# A helical minibinder against a clostridial sigma24 homolog

A tyrosine on one of the target's helices met the starting binder in two ways at once, through packing and a hydrogen bond. The target was a specialized RNA polymerase sigma subunit from Clostridia, a sigma24 homolog, and the binder was a 90-residue design that contacted it with two helices.

Target sequence: MWQDLYKAAFYYLLKLGVPQADAEDIAQEALLSTYLNLDGIQEGKLKAYVLTAARNKYTDYLRKTKKDVAVSIINVFPQSTFSEFQQIENKEVIKKAVNRLTLNEQKLFYLKFILEMSNEEISSYLKTNSNTVKTMVWRLRKKLKEYLKEEEKS

Starting binder: GELEKEAEEVLEKEKATAAKIIKLMDKLWKAQQALKKVKAEVGEDNDEDPEVKALKKEIMSLKMQIAPLLDILMDLDDEDEKLIEEIEAQ

Co-folded model of the target and the binder:
């Protein structure tokens, strides 16, 4: 019974394209969840429960993988990008703060702080004037200072 | 299902775009270090030096290649999040 349920979850995840080592871990977590909730599962519904648990763990996997991609880009750049704020060694904290920004604010963050473009270079790229970029960067710095303090306390 | 397959495809495009960005960022870093070295040799204010001019052009070219890839990555990330939300809503 339990071995068949594991295989059902594992092969479902492999079919989705999940790497084998990750699929093994996710299937094990799905089985553990099923075992811990066994008293609440109707007889004959055990396989459906296991596959639902695997699907939920799968969406967690997708979101984690997306975060890892974003962090990989931040990890390539110098760690002291925000030297005037506070030394931040955990780039996951930086990523969490950046994720709270709007999409346009995130684009500005990468142009200004990761690529280290001047306000003039950014204004040329965005086809706007330098004073507008200066204001946008000032507001971005203020938001980032606040978000970084909040994420560091977590 | 079809949503899960689509989400994996978008995620693979994200990884590929990120890999391109990282490769270009390595070139950018090396060009920036080369510029610092040349300026130490010819003087910090010698912007007329041909090697300084060439390195500044290379650095700007790399930034202009990376910037649109960042736009693409952000659009892919937004698309993938919507697909994940649809999967959860099933």
């Amino acid at each position: 019974m339990w071995q068949d349920l594991y295989k059902a979850a594992f092969y479902y995840l492999l079919k989705l394209g999940v790497p084998q080592a990750d699929a093994e871990d996710i299937a094990q977590e799905a089985l553990l969840s099923t075992y811990l909730n066994l008293d609440g599962i109707q007889e004959g519904k055990l396989k459906a429960y296991v596959l639902t648990a695997a699907r939920n763990k799968y969406t967690d996997y997708l979101r984690k993988t997306k975060k890892d991609v974003a962090v990989s880009i931040i990890n390539v750049f110098p760690q002291s990008t925000f030297s005037e704020f506070q030394q931040i060694e955990n780039k996951e904290v930086i990523k969490k703060a950046v994720n709270r920004l709007t999409l346009n604010e995130q684009k500005l963050f990468y142009l200004k702080f990761i690529l280290e473009m001047s306000n003039e270079e950014i204004s040329s790229y965005l086809k706007t004037n330098s004073n507008t970029v200066k204001t946008m960067v000032w507001r971005l710095r203020k938001k980032l200072k606040e978000y970084l303090k909040e994420e560091e306390k977590s | 299902g079809e949503l899960e397959k689509e989400a994996e495809e978008v995620l693979e495009k994200e990884k590929a775009t990120a890999a391109k960005i990282i490769k270009l960022m390595d070139k950018l870093w090396k060009a920036q270090q080369a510029l610092k070295k040349v300026k130490a040799e010819v003087g910090e204010d010698n912007d007329e030096d041909p090697e300084v001019k060439a390195l500044k052009k290379e650095i700007m070219s790399l930034k202009m290649q990376i910037a649109p890839l960042l736009d693409i990555l952000m659009d892919l990330d937004d698309e993938d999040e919507k697909l994940i939300e649809e999967i959860e809503a099933q």

None of these binders was made or tested; all structures and binding effects were computed. Each round made replacements in the binder and was compared with the baseline, the best design up to that point.

## The V76 patch and the Y58 site

The first round paired K15V/M25V in helix 1. Binder K15 had grazed target T65 and V69, while M25 lay against target I73, V76 and F77. Relative to the starting design, the pair was predicted to disfavor complex formation and was dropped. V25 no longer reached I73, and V15 only brushed V69. Short, branched valines may have cost both reach and helix stability.

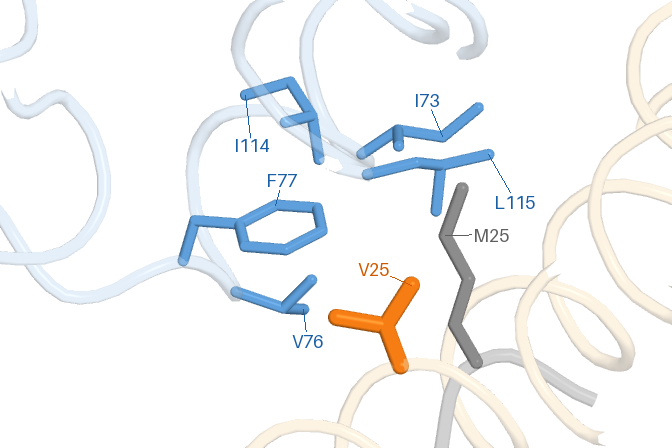
M25V near target I73, V76 and F77, with the old side chain gray, the new one orange and target residues blue. Each close-up shows one of several predicted models, with close polar atoms joined by dashes; the text counts only contacts that most of the models share.

Next came E8Q/L70I. Binder E8 had packed and hydrogen-bonded against target Y58, and L70, in helix 2, rested on target Y110 and L115. With both present, the binder's modelled hold tightened, and this became the baseline. Q8 kept the hydrogen bond and reached target G17, I70 kept the leucine's partners, and binder D75 gained a salt bridge to target K107. A neutral amide may have suited the largely nonpolar surroundings, though neither replacement was tried alone.

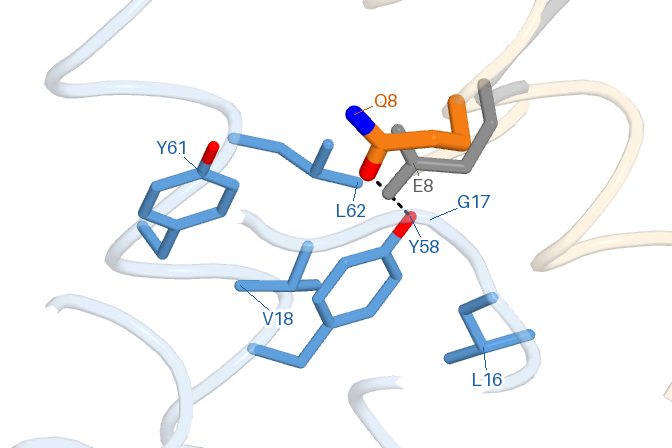
E8Q beside target G17 and Y58.

E4Q altered a helix 1 glutamate that touched target L16 and Y58 and formed a salt bridge with R55. It made for an essentially unchanged binder in the prediction, so the baseline stood. Q4 lost the bridge but retained the packing and a backbone hydrogen bond to Y58, suggesting that the charge mattered little.

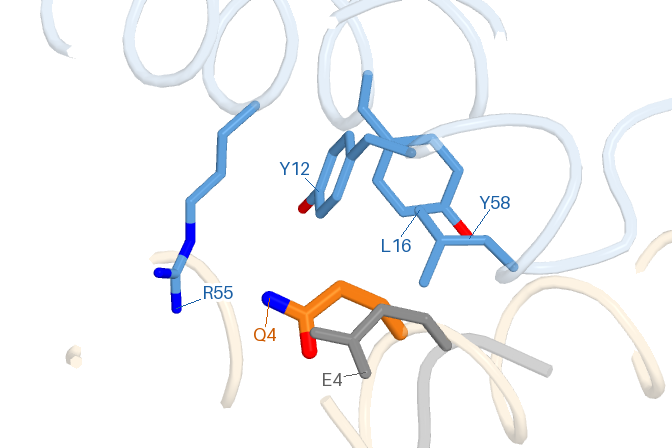
E4Q among target L16, R55 and Y58.

E4A/L11V/I70W changed the same glutamate, along with L11, which sat on target T65 and K66, and I70, on target Y110 and L115. The set was predicted to disfavor the complex strongly and was discarded. A4 lay against target L16, G17 and Y58 without the salt bridge, V11 lost K66, and W70 lost L115. Binder M74 also left target L103 and K107, so the bulky indole may have disturbed helix 2.

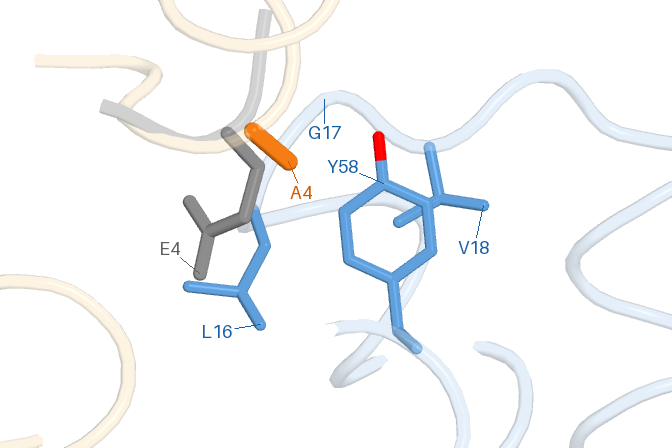
E4A near target L16, G17 and Y58, with the old binder laid onto the new pose.

## Along helix 2 and its neighbors

In Q32N/K63R, binder Q32 had only skimmed target L115 and E116, whereas K63 bonded to the backbone of E116, touched M117 and paired with E121. The computed hold stayed about level, and the baseline remained. The arginine preserved those contacts and added a hydrogen bond to L115's backbone, while N32 stayed peripheral. Either long, positive side chain apparently served.

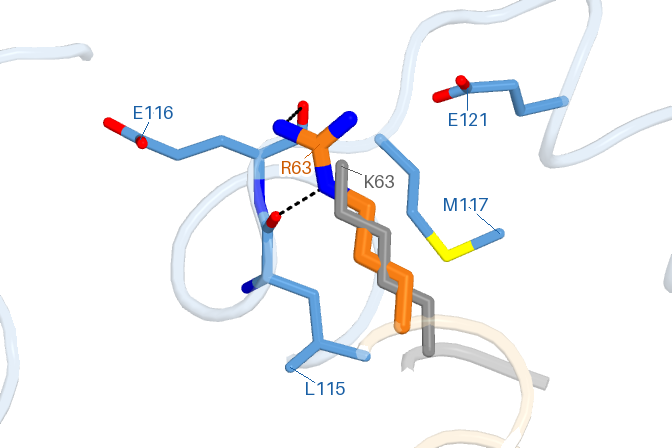
K63R beside target L115, E116, M117 and E121.

L73R replaced a helix 2 leucine lying on target I73. The predicted result was a comparable binder, which was not adopted. Arginine still packed there, plausibly using its aliphatic stem as the leucine had used its side chain.

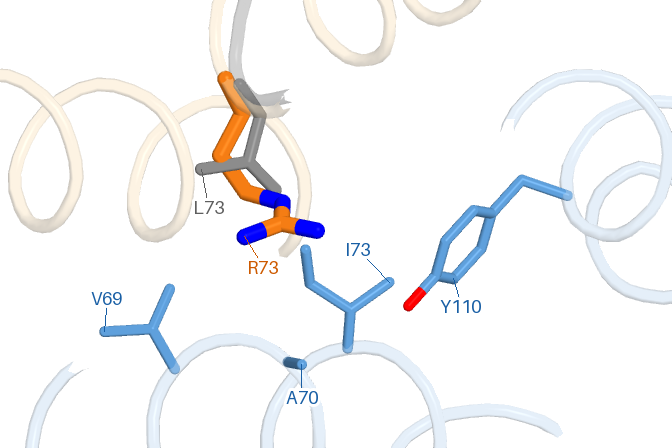
L73R near target V69, A70 and I73.

E14W/D75I replaced a helix 1 glutamate at the fringe of target K66 and V69 and the helix 2 aspartate bridged to target K107. Complex formation was predicted to suffer badly, and both were rejected. W14 packed on K66 and V69, but I75 found no steady partner. Removing two acids near lysines may have been costly, although binder D71 picked up K107, so the contacts did not explain the size of the drop.

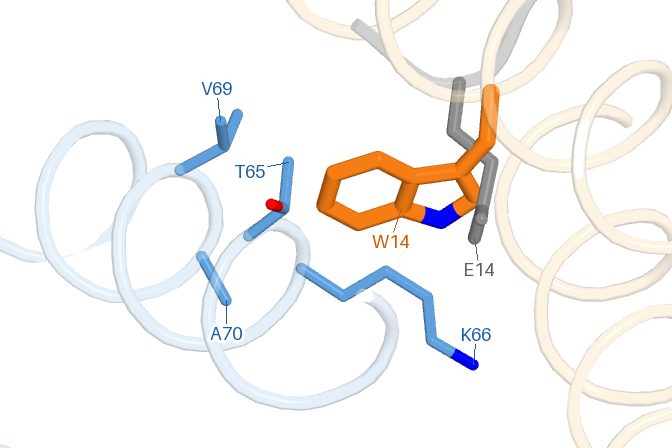
E14W beside target K66 and V69.

E81Q/I84W fell late in helix 2, where E81 bridged target R63 and K66, and I84 packed against target T59, L62 and R63. With this pair the modelled grip loosened, leaving the baseline in place. Q81 lost both bridges. W84 kept its partners and added K66, but distant binder E4 came away from target L16 and Y58. Lost charge pairing or a shift forced by the indole could have been responsible.

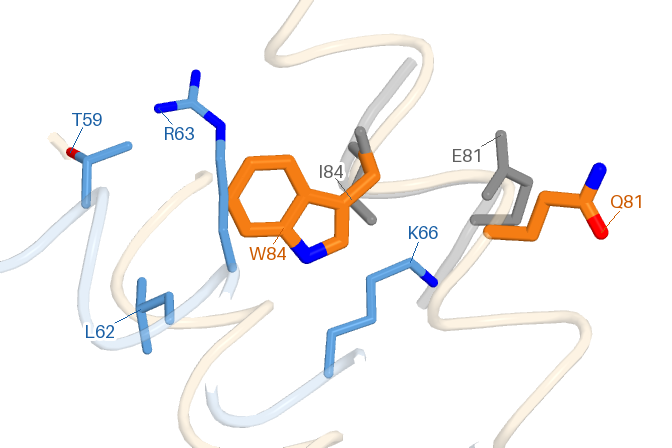
I84W and E81Q near target T59, L62, R63 and K66, with the old binder laid onto the new pose.

I66E changed a helix 2 isoleucine resting on target L115. It made for a worse predicted binder and was set aside. The glutamate still touched L115, but probably paid for holding a charge against a hydrophobic side chain.

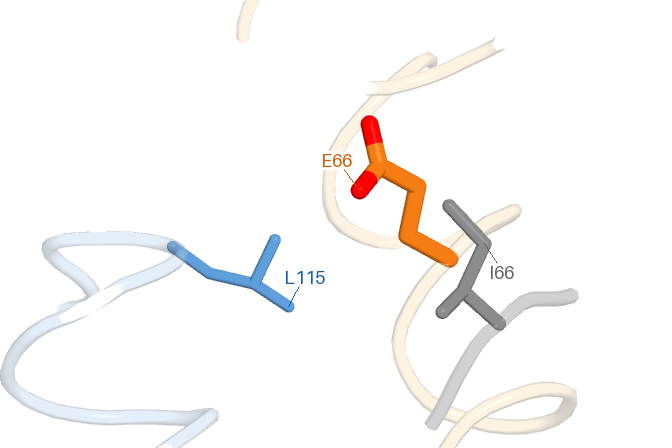
I66E against target L115.

## The hydrophobic middle and the basic flank

M25W returned to the helix 1 methionine, which in this baseline touched target V76 and I114. It was predicted to disfavor the complex and was not kept. W25 hydrogen-bonded to the backbone of V76 and packed on V76, F77 and P78, but left I114. The ring may have been too large to settle between V76 and I114.

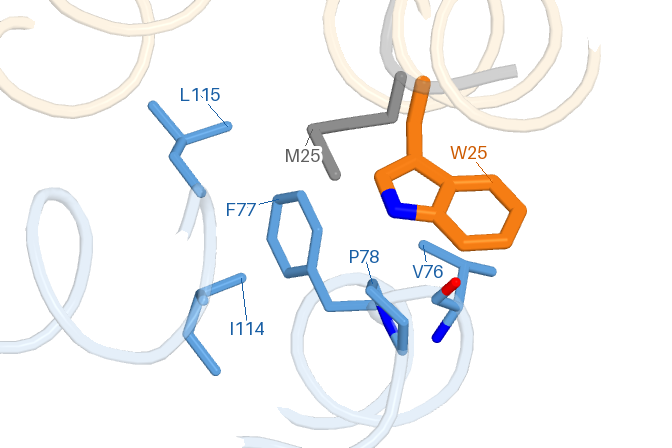
M25W among target V76, F77, P78 and I114.

M25L replaced that same methionine between target V76 and I114. With leucine present, the computed hold tightened, giving a new baseline. L25 kept both partners and added F77. A compact, helix-friendly side chain plausibly filled the space with less flexibility to lose.

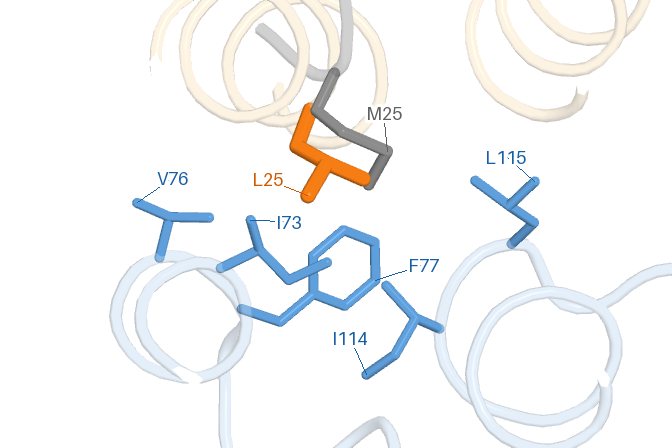
M25L among target V76, F77 and I114.

Q8E/L25I/I84E touched three patches. Binder Q8 had contacted target G17, V18 and Y58; L25 lay on V76, F77 and I114; and I84 spanned T59, L62, R63 and K66. The trio made for a much worse predicted binder and was dropped. Each position retained just one partner: E8 kept G17, I25 kept V76 and E84 kept R63. Packing had thinned everywhere, so no single replacement could be blamed.

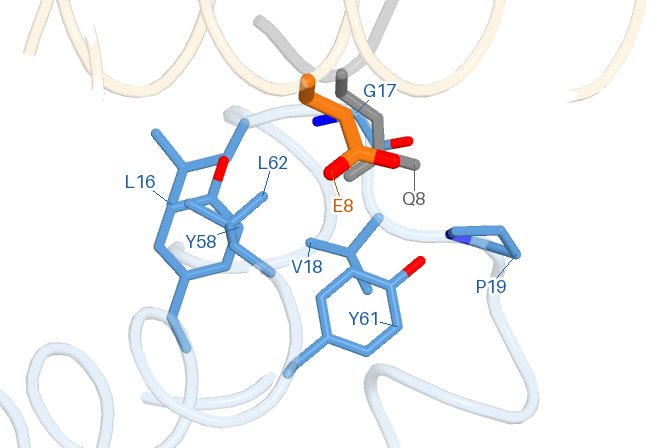
Q8E near target G17, V18 and Y58.

In D26P/D80L/Q90E, helix 1's D26 had no steady target contact, helix 2's D80 lay on target K66, and the terminal Q90 grazed target R55. Together they were predicted to favor complex formation and became the baseline. E90 formed a salt bridge with R55, L80 packed on K66, and P26 remained out of contact. The new charge pair or leucine against the lysine's stem could have helped, while the contacts left proline's role unexplained.

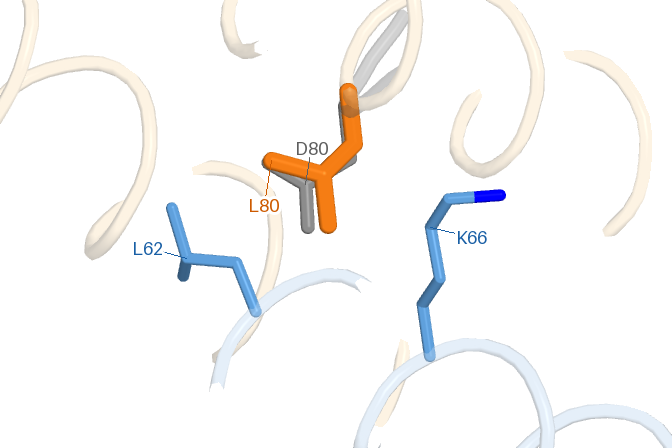
D80L beside target L62 and K66.

L25M/D77A changed the leucine now on target I73, V76 and I114, and a helix 2 aspartate that packed on target K66 and L103 and formed a salt bridge with the lysine. The modelled grip held steady, and the baseline was retained. M25 traded I73 for L115, while A77 kept its packing without the bridge. Leucine's earlier advantage may have depended on context or been offset by the alanine.

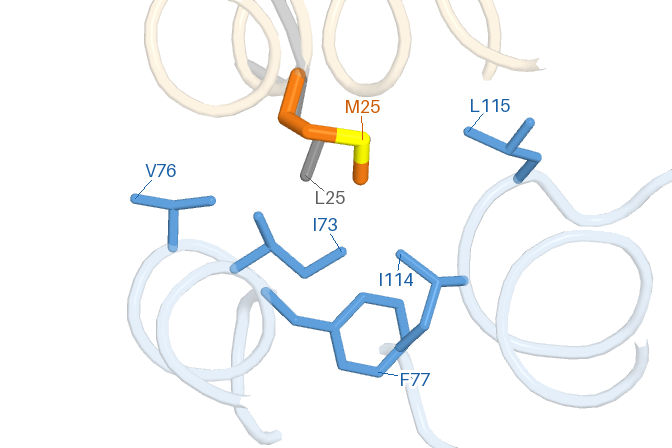
L25M among target I73, V76, I114 and L115.

Q8F/L25F/I84D replaced the glutamine bonded to target Y58, the leucine on target I73, V76 and I114, and the isoleucine spanning target T59 to K66. The predicted binder was far worse and was discarded. Both phenylalanines touched more target residues, but F8 lost the hydrogen bond, and D84 exchanged its packing for a salt bridge to target R63. The extra aromatic contact apparently could not compensate, or was itself crowding.

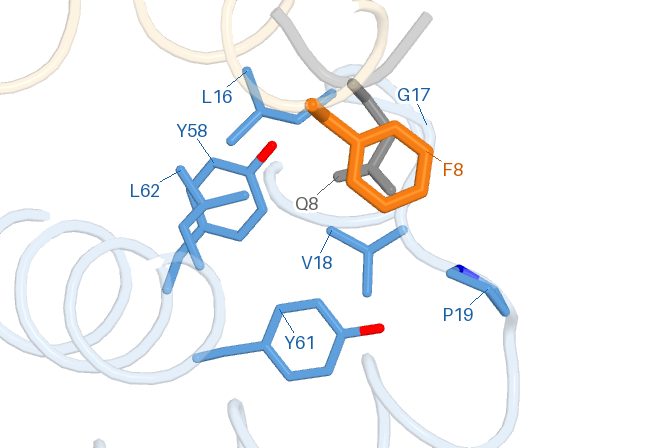
Q8F among target G17, V18, P19, Y58 and Y61.

## The L115 rim and the T65 face

Q32K/E88N involved a helix 1 glutamine now bonded to the backbone of target L115, and a helix 2 glutamate touching target T59 and paired with R63. Predicted complex formation was essentially unaffected, so the baseline stayed. K32 added a salt bridge to target E116, while N88 gave up its bridge and hydrogen-bonded to T59. The changes may have cancelled, or both mattered little.

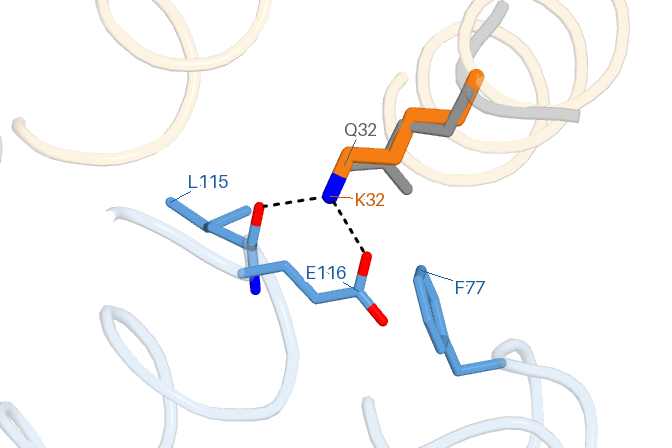
Q32K beside target L115 and E116.

L28F/L73I replaced a helix 1 leucine on target L115 and a helix 2 leucine just brushing target A70 and I73. The computed hold barely moved, and neither was carried forward. F28 stayed on L115, and the new isoleucine packed on A70, suggesting some tolerance of hydrophobic shape at these positions.

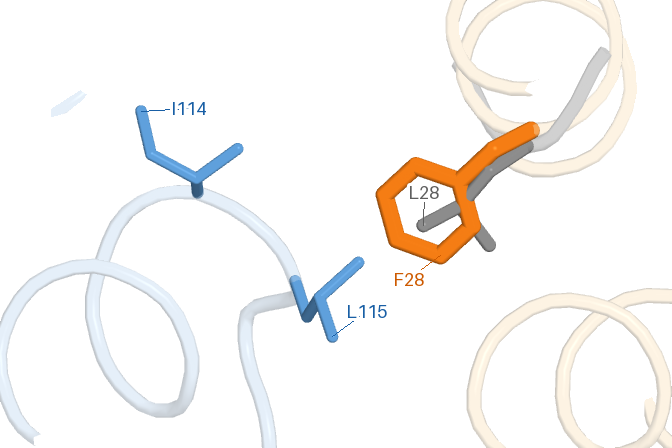
L28F near target I114 and L115.

In L11Q/W29V/P68V, binder L11 had covered target Y61, T65 and K66, W29 lay on F77 and P78, and P68 sat against Y125. The combination made for a far worse predicted binder and was rejected. Q11 kept only T65, while V29 and V68 scarcely reached F77 and Y125, respectively. The likely cost was weakened packing against three separate aromatic residues.

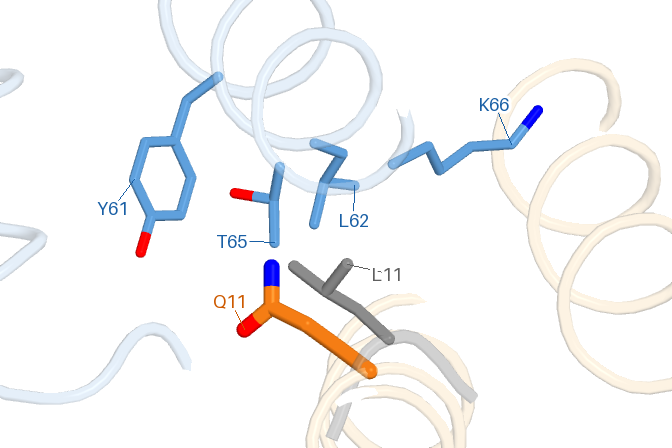
L11Q near target Y61, T65 and K66.

## What the target wants

The best design carried E8Q/M25L/D26P/L70I/D80L/Q90E. It was predicted to bind far better than the start, with a confidently modelled interface.

Final binder: GELEKEAQEVLEKEKATAAKIIKLLPKLWKAQQALKKVKAEVGEDNDEDPEVKALKKEIMSLKMQIAPLIDILMDLDDELEKLIEEIEAE

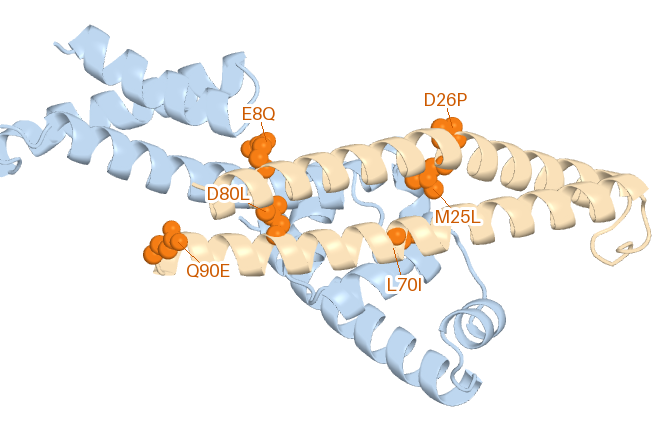
The final complex, with the target pale blue, the binder pale orange and side chains that differ from the start as orange spheres.

The predictions favored moderately sized hydrophobic side chains across the middle of the site. The clearest cases, each tried alone, were leucine at binder 25, against target I73, V76 and I114, and isoleucine over glutamate at binder 66, against target L115. Combined replacements also supported keeping binder L11 on target Y61 and T65, W29 on F77 and P78, P68 on Y125, I70 on Y110 and L115, and I84 on T59 and L62.

Around that core, the favored design placed glutamine at binder 8 to hydrogen-bond with target Y58, a long basic residue at 63 for target E121, and acids at 71, 81 and 90 for target K107, R63/K66 and R55. Binder positions 4, 28, 32, 73, 77 and 88 appeared more forgiving. The predictions argued against acids on hydrophobic patches, against shortening the main packing residues, and against large aromatics at binder 25, 70 or 84, though only tryptophan at 25 was tried by itself.